# Shaping a minibinder against a bacterial HEPN domain protein

Our target is a bacterial HEPN domain-containing protein, and the binder is a 76-residue miniprotein. Every structure and binding outcome here comes from computation, not experiment.

Target: MSAARILKMNRKDLQILAETRLSEAQALLKARKYSGAYYLAGYAVECALKACIAKQIKRYEFPDKKRVNDSYTHNLKDLLVLSSLNQALGDRCVADRTFRANWDLVTQWSEKSRYELADRAKTRELISAIMDSNSGVMPWVKQRW

Starting design: QLPPEFREPLEQDPETGGLKIPSPMLNSASSEVVRALIRKAERLLAEGHAPEAYARDIELLRRVLRIVEEEEAAAQ

The two are predicted to dock like this:
Amino acid sequence: MSAARILKMNRKDLQILAETRLSEAQALLKARKYSGAYYLAGYAVECALKACIAKQIKRYEFPDKKRVNDSYTHNLKDLLVLSSLNQALGDRCVADRTFRANWDLVTQWSEKSRYELADRAKTRELISAIMDSNSGVMPWVKQRW
Amino acid sequence: QLPPEFREPLEQDPETGGLKIPSPMLNSASSEVVRALIRKAERLLAEGHAPEAYARDIELLRRVLRIVEEEEAAAQ
Repeated sequence: MSAARILKMNRKDLQILAETRLSEAQALLKARKYSGAYYLAGYAVECALKACIAKQIKRYEFPDKKRVNDSYTHNLKDLLVLSSLNQALGDRCVADRTFRANWDLVTQWSEKSRYELADRAKTRELISAIMDSNSGVMPWVKQRW
Repeated sequence: QLPPEFREPLEQDPETGGLKIPSPMLNSASSEVVRALIRKAERLLAEGHAPEAYARDIELLRRVLRIVEEEEAAAQ
């Protein structure tokens, strides 16, 4: 796959996908399908951070090949760095302990969760850390995507 | 006996049903204050009010407590 095709990953489509996956996670939580809800909730954040990366690639026009290859990771900390949000994250974590606690929890998620069982408590805790209107990870990312 | 910030009723968060704790309060709290918030949530949980919401508050506050304890240890 060429770097030009990766640049054509639509930032808007990734934003829509992130919102869709989070909405689906909430529906699965209500249906007591905790493992699916847990997986999709974390994946929503992955999509949101990839939208931020797509924003950066469009800004540069000729992206670094290493940067494009690194964006295939599912590690949320790595995606955050690739999105150039690391300074803003650091500033927010210093200012807001609840946000820091939520980010720390969210980064424990990985795509390997599709091979894992999650219970109600674990799933609700992750979704709360993602969605909290004041200190949630997703509202913060959405201000920058 | 309680710190002033605990003497006023904390509002219930309309999204979660749990405690609505203002960020400035939590961002300046000592570990003792965070522990007191945890115990307040534990009492509310035991009373049966919004049990899932208060359980989530407790889990979040325990994670915040670890952060505050790290900060206090680093300051010393």

The binder lays its helix 3 across an arginine-rich, mostly helical surface. At one end, binder E52 forms salt bridges with target R120 and R124; at the other, binder E70 and E71 pair with target R100 and R97. Between them, binder L60, R63, V64, I67 and V68 rest on the target. Binder L26 and N27 in helix 1, and A29 in the following loop, hydrogen-bond to target R97.

Each round mutates the parent, the best design so far. Mutations are always in the binder, and residues numbered above 90 are always the target's.

## Round 1

We change S to A at position 23 and L to D at position 26, both in helix 1. S23 only grazes target D96 and S135, while L26 bonds to R97 through its backbone.

Incorporating these mutations is predicted to reduce affinity sharply. D26 keeps the backbone bond and E71 gains a salt bridge to R100, but A23 makes no lasting contact and N27 loses its bonds to the A95 and R97 backbone. Either mutation may have unsettled this segment.

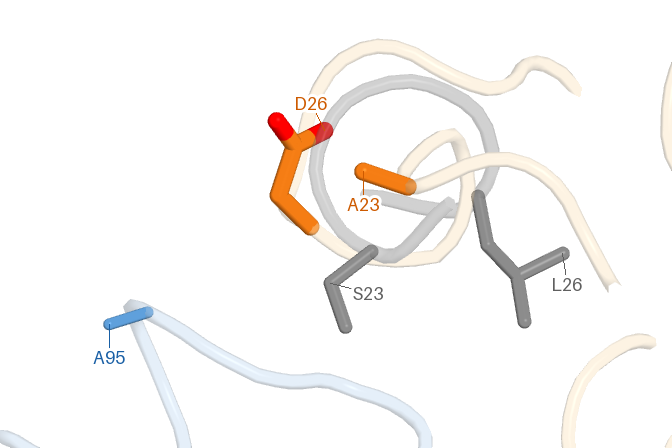
L26D and S23A near target A95, with the old binder laid onto the new pose; old side chains are gray, new ones orange and target residues blue. Here and below, any dashes link polar atoms that lie close in one sampled model; only those that persist from model to model count as bonds in the text.

## Round 2

Next come N to V at position 27 and E to Y at position 59. N27 hydrogen-bonds to the backbone of target A95 and R97 and leans on D96. E59, in helix 3, lies against the like-charged E125.

The resulting complex is likely far looser than the parent's, and no reliable binding mode emerges. Valine lacks asparagine's hydrogen-bonding amide, a plausible cause, though the tyrosine may contribute.

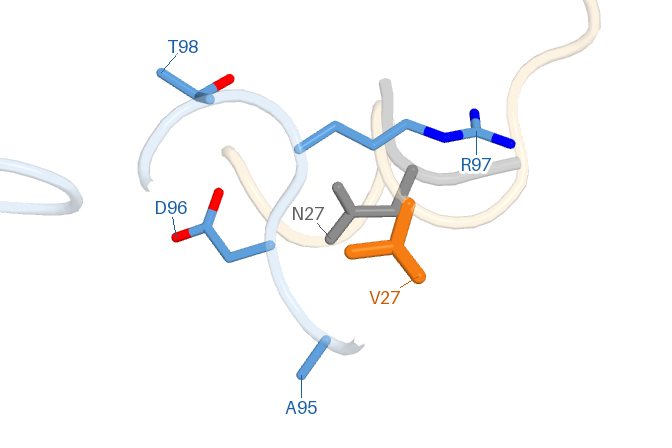
N27V with target A95, D96, R97 and T98.

## Round 3

In helix 3, we change R to T at position 56 and I to P at position 67. R56 lies against target R124, positive beside positive, and I67 rests on R100 and A101.

Compared with the parent, this binder shows a large predicted loss of affinity. T56 only brushes R124, E125 and S128, and P67 keeps R100 but loses A101. I suspect the proline, which lacks the backbone NH a helix needs, but the effects cannot be separated.

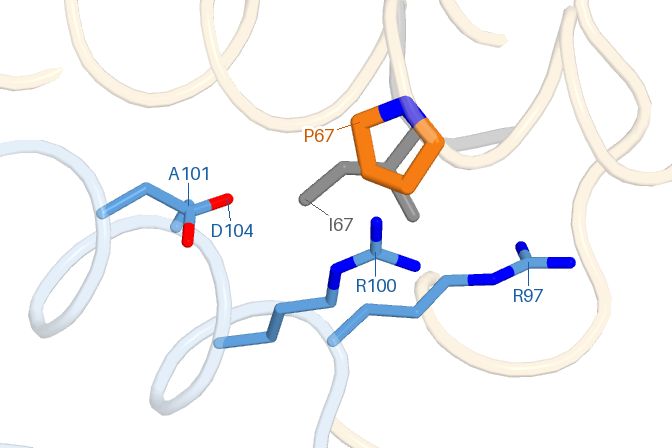
I67P with target R97, R100, A101 and D104.

## Round 4

This round pairs E to V at position 15 with L to N at position 26. E15 is a loop residue with no lasting target contact; L26 makes its backbone bond to R97.

The variant is likely to bind much less avidly than the parent. V15 stays clear of the target, N26 retains the bond, and R56 picks up S128. These contacts do not explain the loss; perhaps leucine helps hold helix 1 in place.

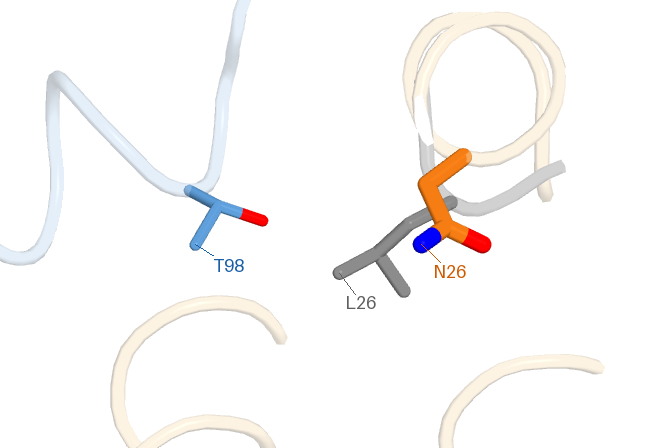
L26N with target T98.

## Round 5

We change L to R at position 44 in helix 2, and V to I at position 64 in helix 3. L44 has no regular target contact, while V64 sits against R97.

Incorporating the pair is expected to boost affinity, and it becomes the parent. R44 stays off the interface, I64 lightly touches R97, T98 and A101, and E71 adds a salt bridge to R100. The extra methylene may seat helix 3 better, though R44 could be helping indirectly.

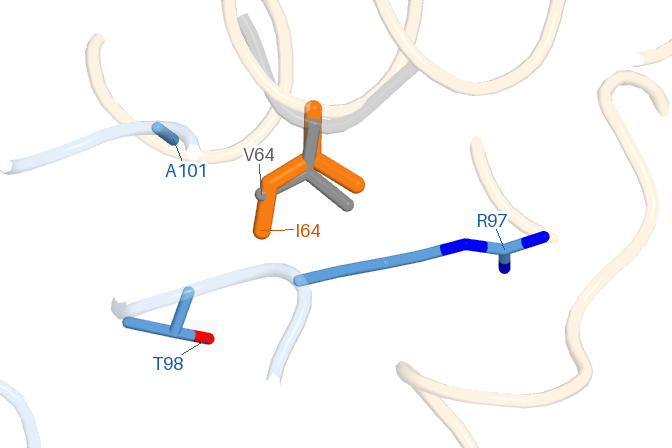
V64I with target R97, T98 and A101.

## Round 6

N to V at position 27 returns, now with A to P at position 55. N27 bonds to the target backbone at A95 and R97, while A55 in helix 3 makes no persistent contact.

The modelled complex is far looser than the parent's. V27 bonds to R97 through its own backbone but loses A95, P55 stays off the target, and E52 gains a backbone bond to R124. The missing amide and a proline within a helix are both plausible costs.

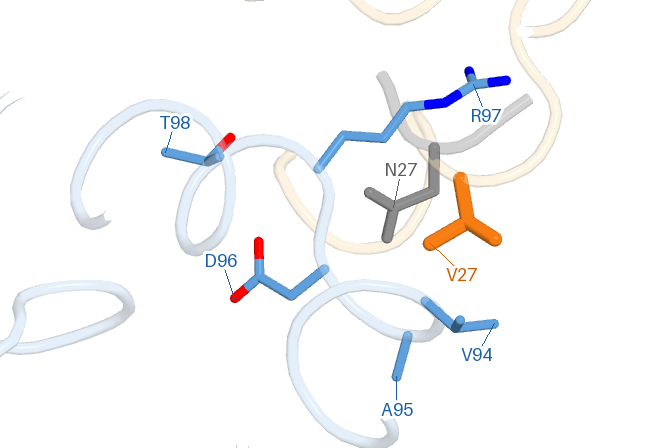
N27V with target V94, A95, D96, R97 and T98.

## Round 7

Here we change A to K at position 29 and R to Y at position 63. A29 makes a backbone bond to target R97. R63, in helix 3, hydrogen-bonds to the A101 backbone, lies on L105 and E125, and forms a salt bridge with E125.

Relative to the parent, computed affinity falls steeply, and the binder finds no dependable pose. Tyrosine cannot replace that salt bridge, and lysine brings positive charge near R97; either could be responsible.

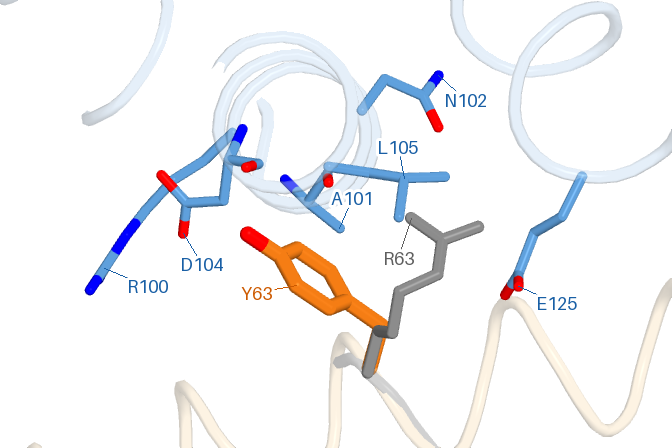
R63Y laid onto the parent's pose, with target R100, A101, N102, D104, L105 and E125.

## Round 8

The mutations are N to D at position 27 and R to E at position 56. N27 bonds to the A95 and R97 backbone, and R56 sits near the like-charged R124.

This variant is likely to bind far less avidly than the parent, with no trustworthy pose. An acid should suit R124, so my suspicion falls on D27, whose side chain cannot donate a hydrogen bond as asparagine's can.

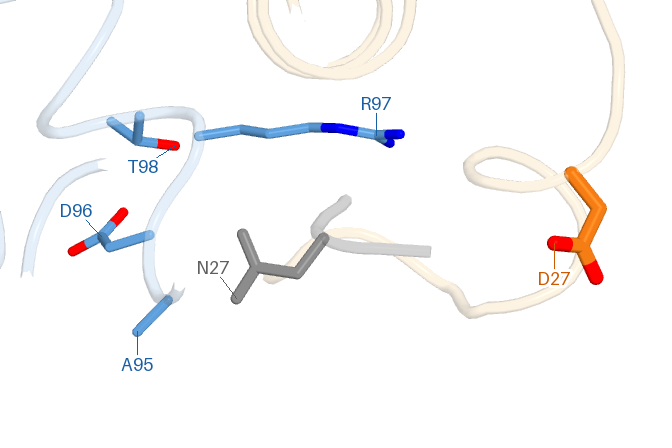
N27D laid onto the parent's pose, with target A95, D96, R97 and T98.

## Round 9

We change L to R at position 19 and I to Y at position 67. L19, in a loop, has no stable target contact; I67 lies on R100 and A101.

Incorporating both is predicted to cut affinity heavily, and the binder's placement becomes uncertain. Tyrosine may be too bulky against A101, or R19 may disturb the binder's own fold.

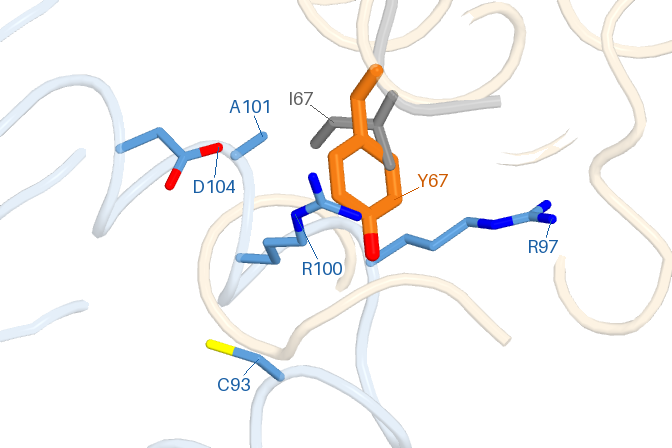
I67Y laid onto the parent's pose, with target C93, R97, R100, A101 and D104.

## Round 10

Helix 3 receives I to L at position 64 and E to D at position 71. I64 skims target R97, T98 and A101, while E71 bridges R97 and R100.

The complex is likely much looser than the parent's. L64 rests on R97 and D71 keeps both salt bridges, but L26 loses its backbone bond to R97. A shorter acid or a differently branched neighbour may shift that arginine, although the contacts explain so large a loss only partly.

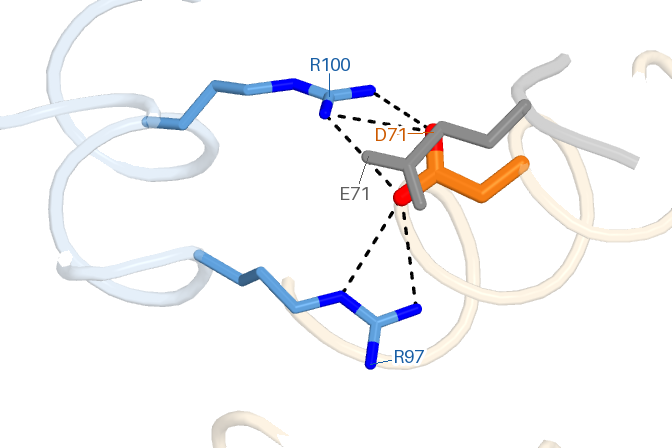
E71D with target R97 and R100.

## Round 11

We combine L to D at position 26 with A to I at position 29. Both original residues bond to target R97 through their backbones.

Against the parent, this binder shows a large computed loss of affinity and no convincing pose. Backbone bonds depend on local shape, which losing the leucine or enlarging the alanine could distort.

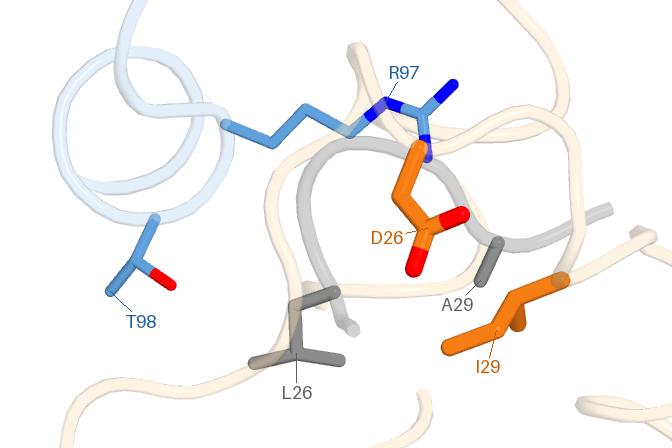
A29I and L26D laid onto the parent's pose, with target R97 and T98.

## Round 12

Now we change N to W at position 27 and L to S at position 60. N27 bonds to the A95 and R97 backbone, and L60 in helix 3 covers T98.

The variant is expected to bind far less avidly than the parent, and cannot be placed with confidence. Tryptophan probably fits poorly in asparagine's space, while serine would give up the hydrophobic contact with T98.

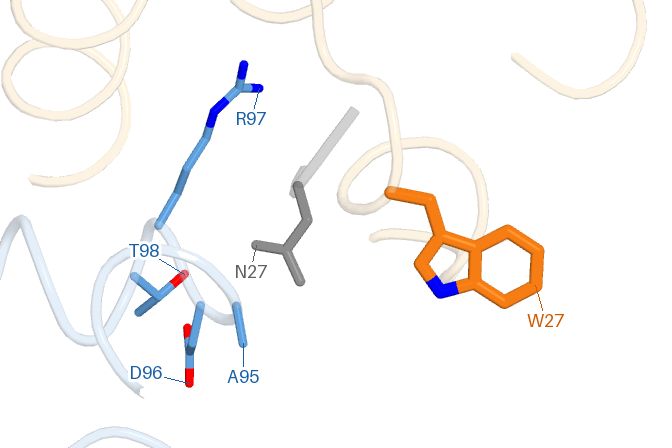
N27W laid onto the parent's pose, with target A95, D96, R97 and T98.

## Round 13

We change P to E at position 24 and E to R at position 59. P24, in helix 1, makes no lasting target contact. In the parent, E59 forms a salt bridge with R124 but also presses against the negative E125.

Incorporating these mutations raises predicted affinity, and both are carried forward. E24 stays off the target, while R59 lies on E125 without a definite salt bridge. Removing the acid–acid repulsion may outweigh the lost bridge to R124, and replacing proline may also steady helix 1.

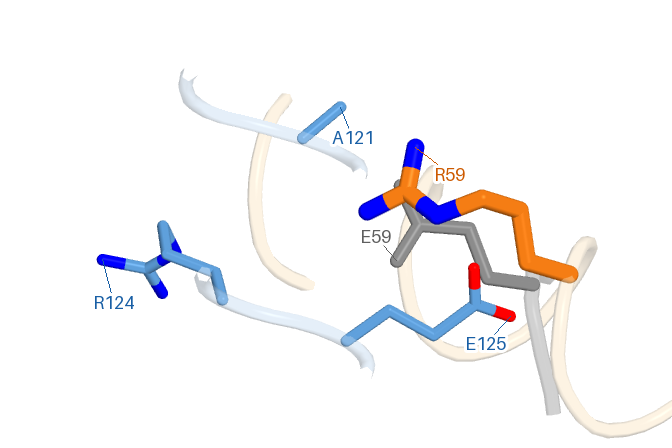
E59R with target A121, R124 and E125.

## Round 14

The pair here is A to P at position 29 and R to A at position 43. A29 has its backbone bond to R97; R43, in helix 2, does not regularly meet the target.

The predicted complex is far looser than the parent's. A43 remains clear and E71 gains some packing on R97, but P29 merely grazes that arginine. L26 loses its bond to R97, and N27 its bonds to the A95 and R97 backbone. Proline's rigid ring probably reshapes the whole segment.

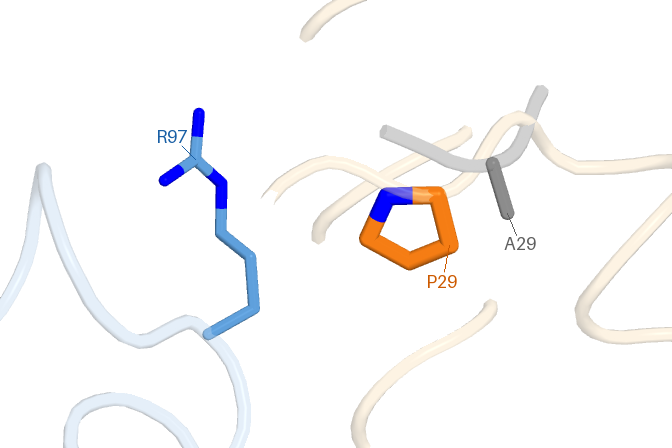
A29P with target R97.

## Round 15

We change Q to P at position 12 and R to D at position 56. Q12 is a loop residue without sustained target contact, and R56 still faces the like-charged R124.

In comparison to the parent, this binder shows a predicted gain in affinity and takes its place. P12 stays off the target, while D56 forms a salt bridge with R124. E52 now also lies against R124, and R59 against A121. Turning repulsion into attraction is the likeliest reason, though P12 is not tested separately. This also suggests that N27D, more than the acid at 56, was the trouble in round 8.

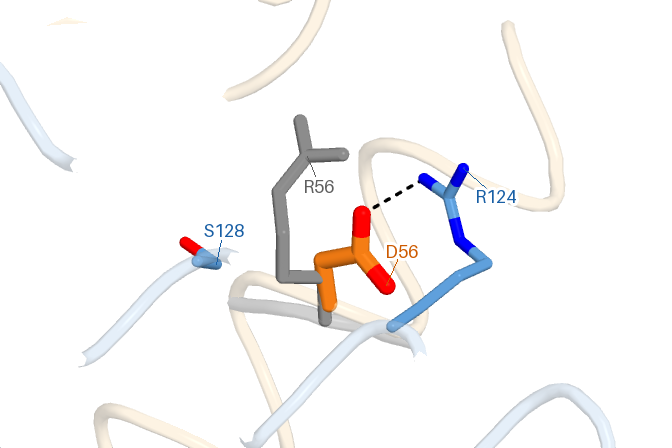
R56D with target R124 and S128.

## Round 16

We change L to W at position 26 and A to V at position 29, replacing two residues whose backbones bond to target R97.

This variant is likely to bind much less avidly than the parent. Both bonds survive, but N27 loses the one from its own backbone to R97. The larger side chains may push the segment out of alignment.

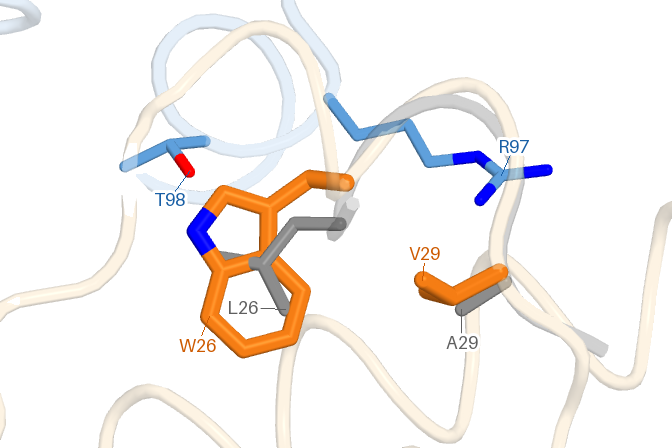
L26W and A29V with target R97 and T98.

## Round 17

In helix 3, we change E to R at position 52 and R to F at position 59. E52 bridges target R120 and R124, while R59 rests on A121 and E125, close to the like-charged R124.

Incorporating the pair is predicted to reduce affinity, so the parent stays. R52 loses both salt bridges and faces R120 with the same charge, and F59 keeps only E125. The charge reversal at 52 seems the main cost, though F59 may share it.

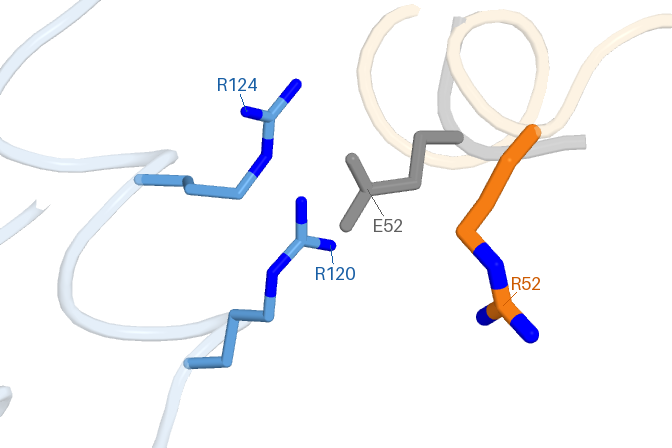
E52R with target R120 and R124.

## The best design

The round 15 design is the best overall, with a confidently modelled interface and much stronger predicted binding than the start. It carries R44 and I64 from round 5, E24 and R59 from round 13, and P12 and D56 from round 15.

Final design: QLPPEFREPLEPDPETGGLKIPSEMLNSASSEVVRALIRKAERRLAEGHAPEAYADDIRLLRRILRIVEEEEAAAQ

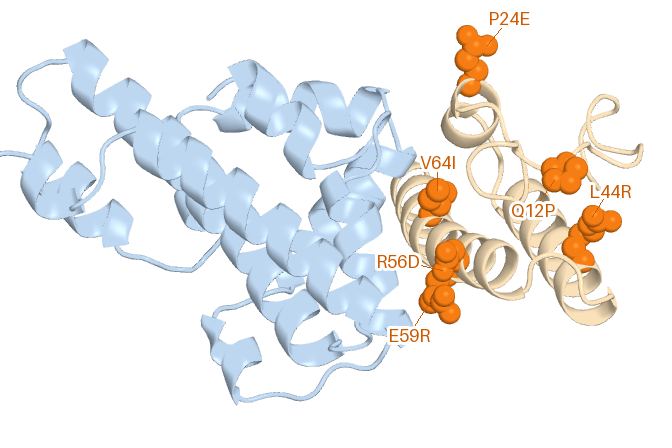
The final complex, with the target pale blue, the binder pale orange and side chains that differ from the start as orange spheres.

## What this target wants

Because mutations come in pairs, individual preferences are inferences. The predictions favor a helix with acids at both ends of its binding face: E52 and D56 for target R120 and R124, and E70 and E71 for R100 and R97. Between them, they favor arginine at binder positions 59 and 63 beside target E125, and aliphatic side chains at 60, 64, 67 and 68 over the stretch from R97 to A101. Even conservative swaps need care, as L64 with D71 shows.

They also favor keeping binder L26, N27 and A29, with asparagine bonding to the target backbone and the segment's own backbone holding R97. Every variant that alters one of these has much weaker predicted binding. The changes to avoid are reshaping that segment, putting proline in helix 3, placing aromatic residues at 63 or 67, and bringing positive charge to 52 or 56.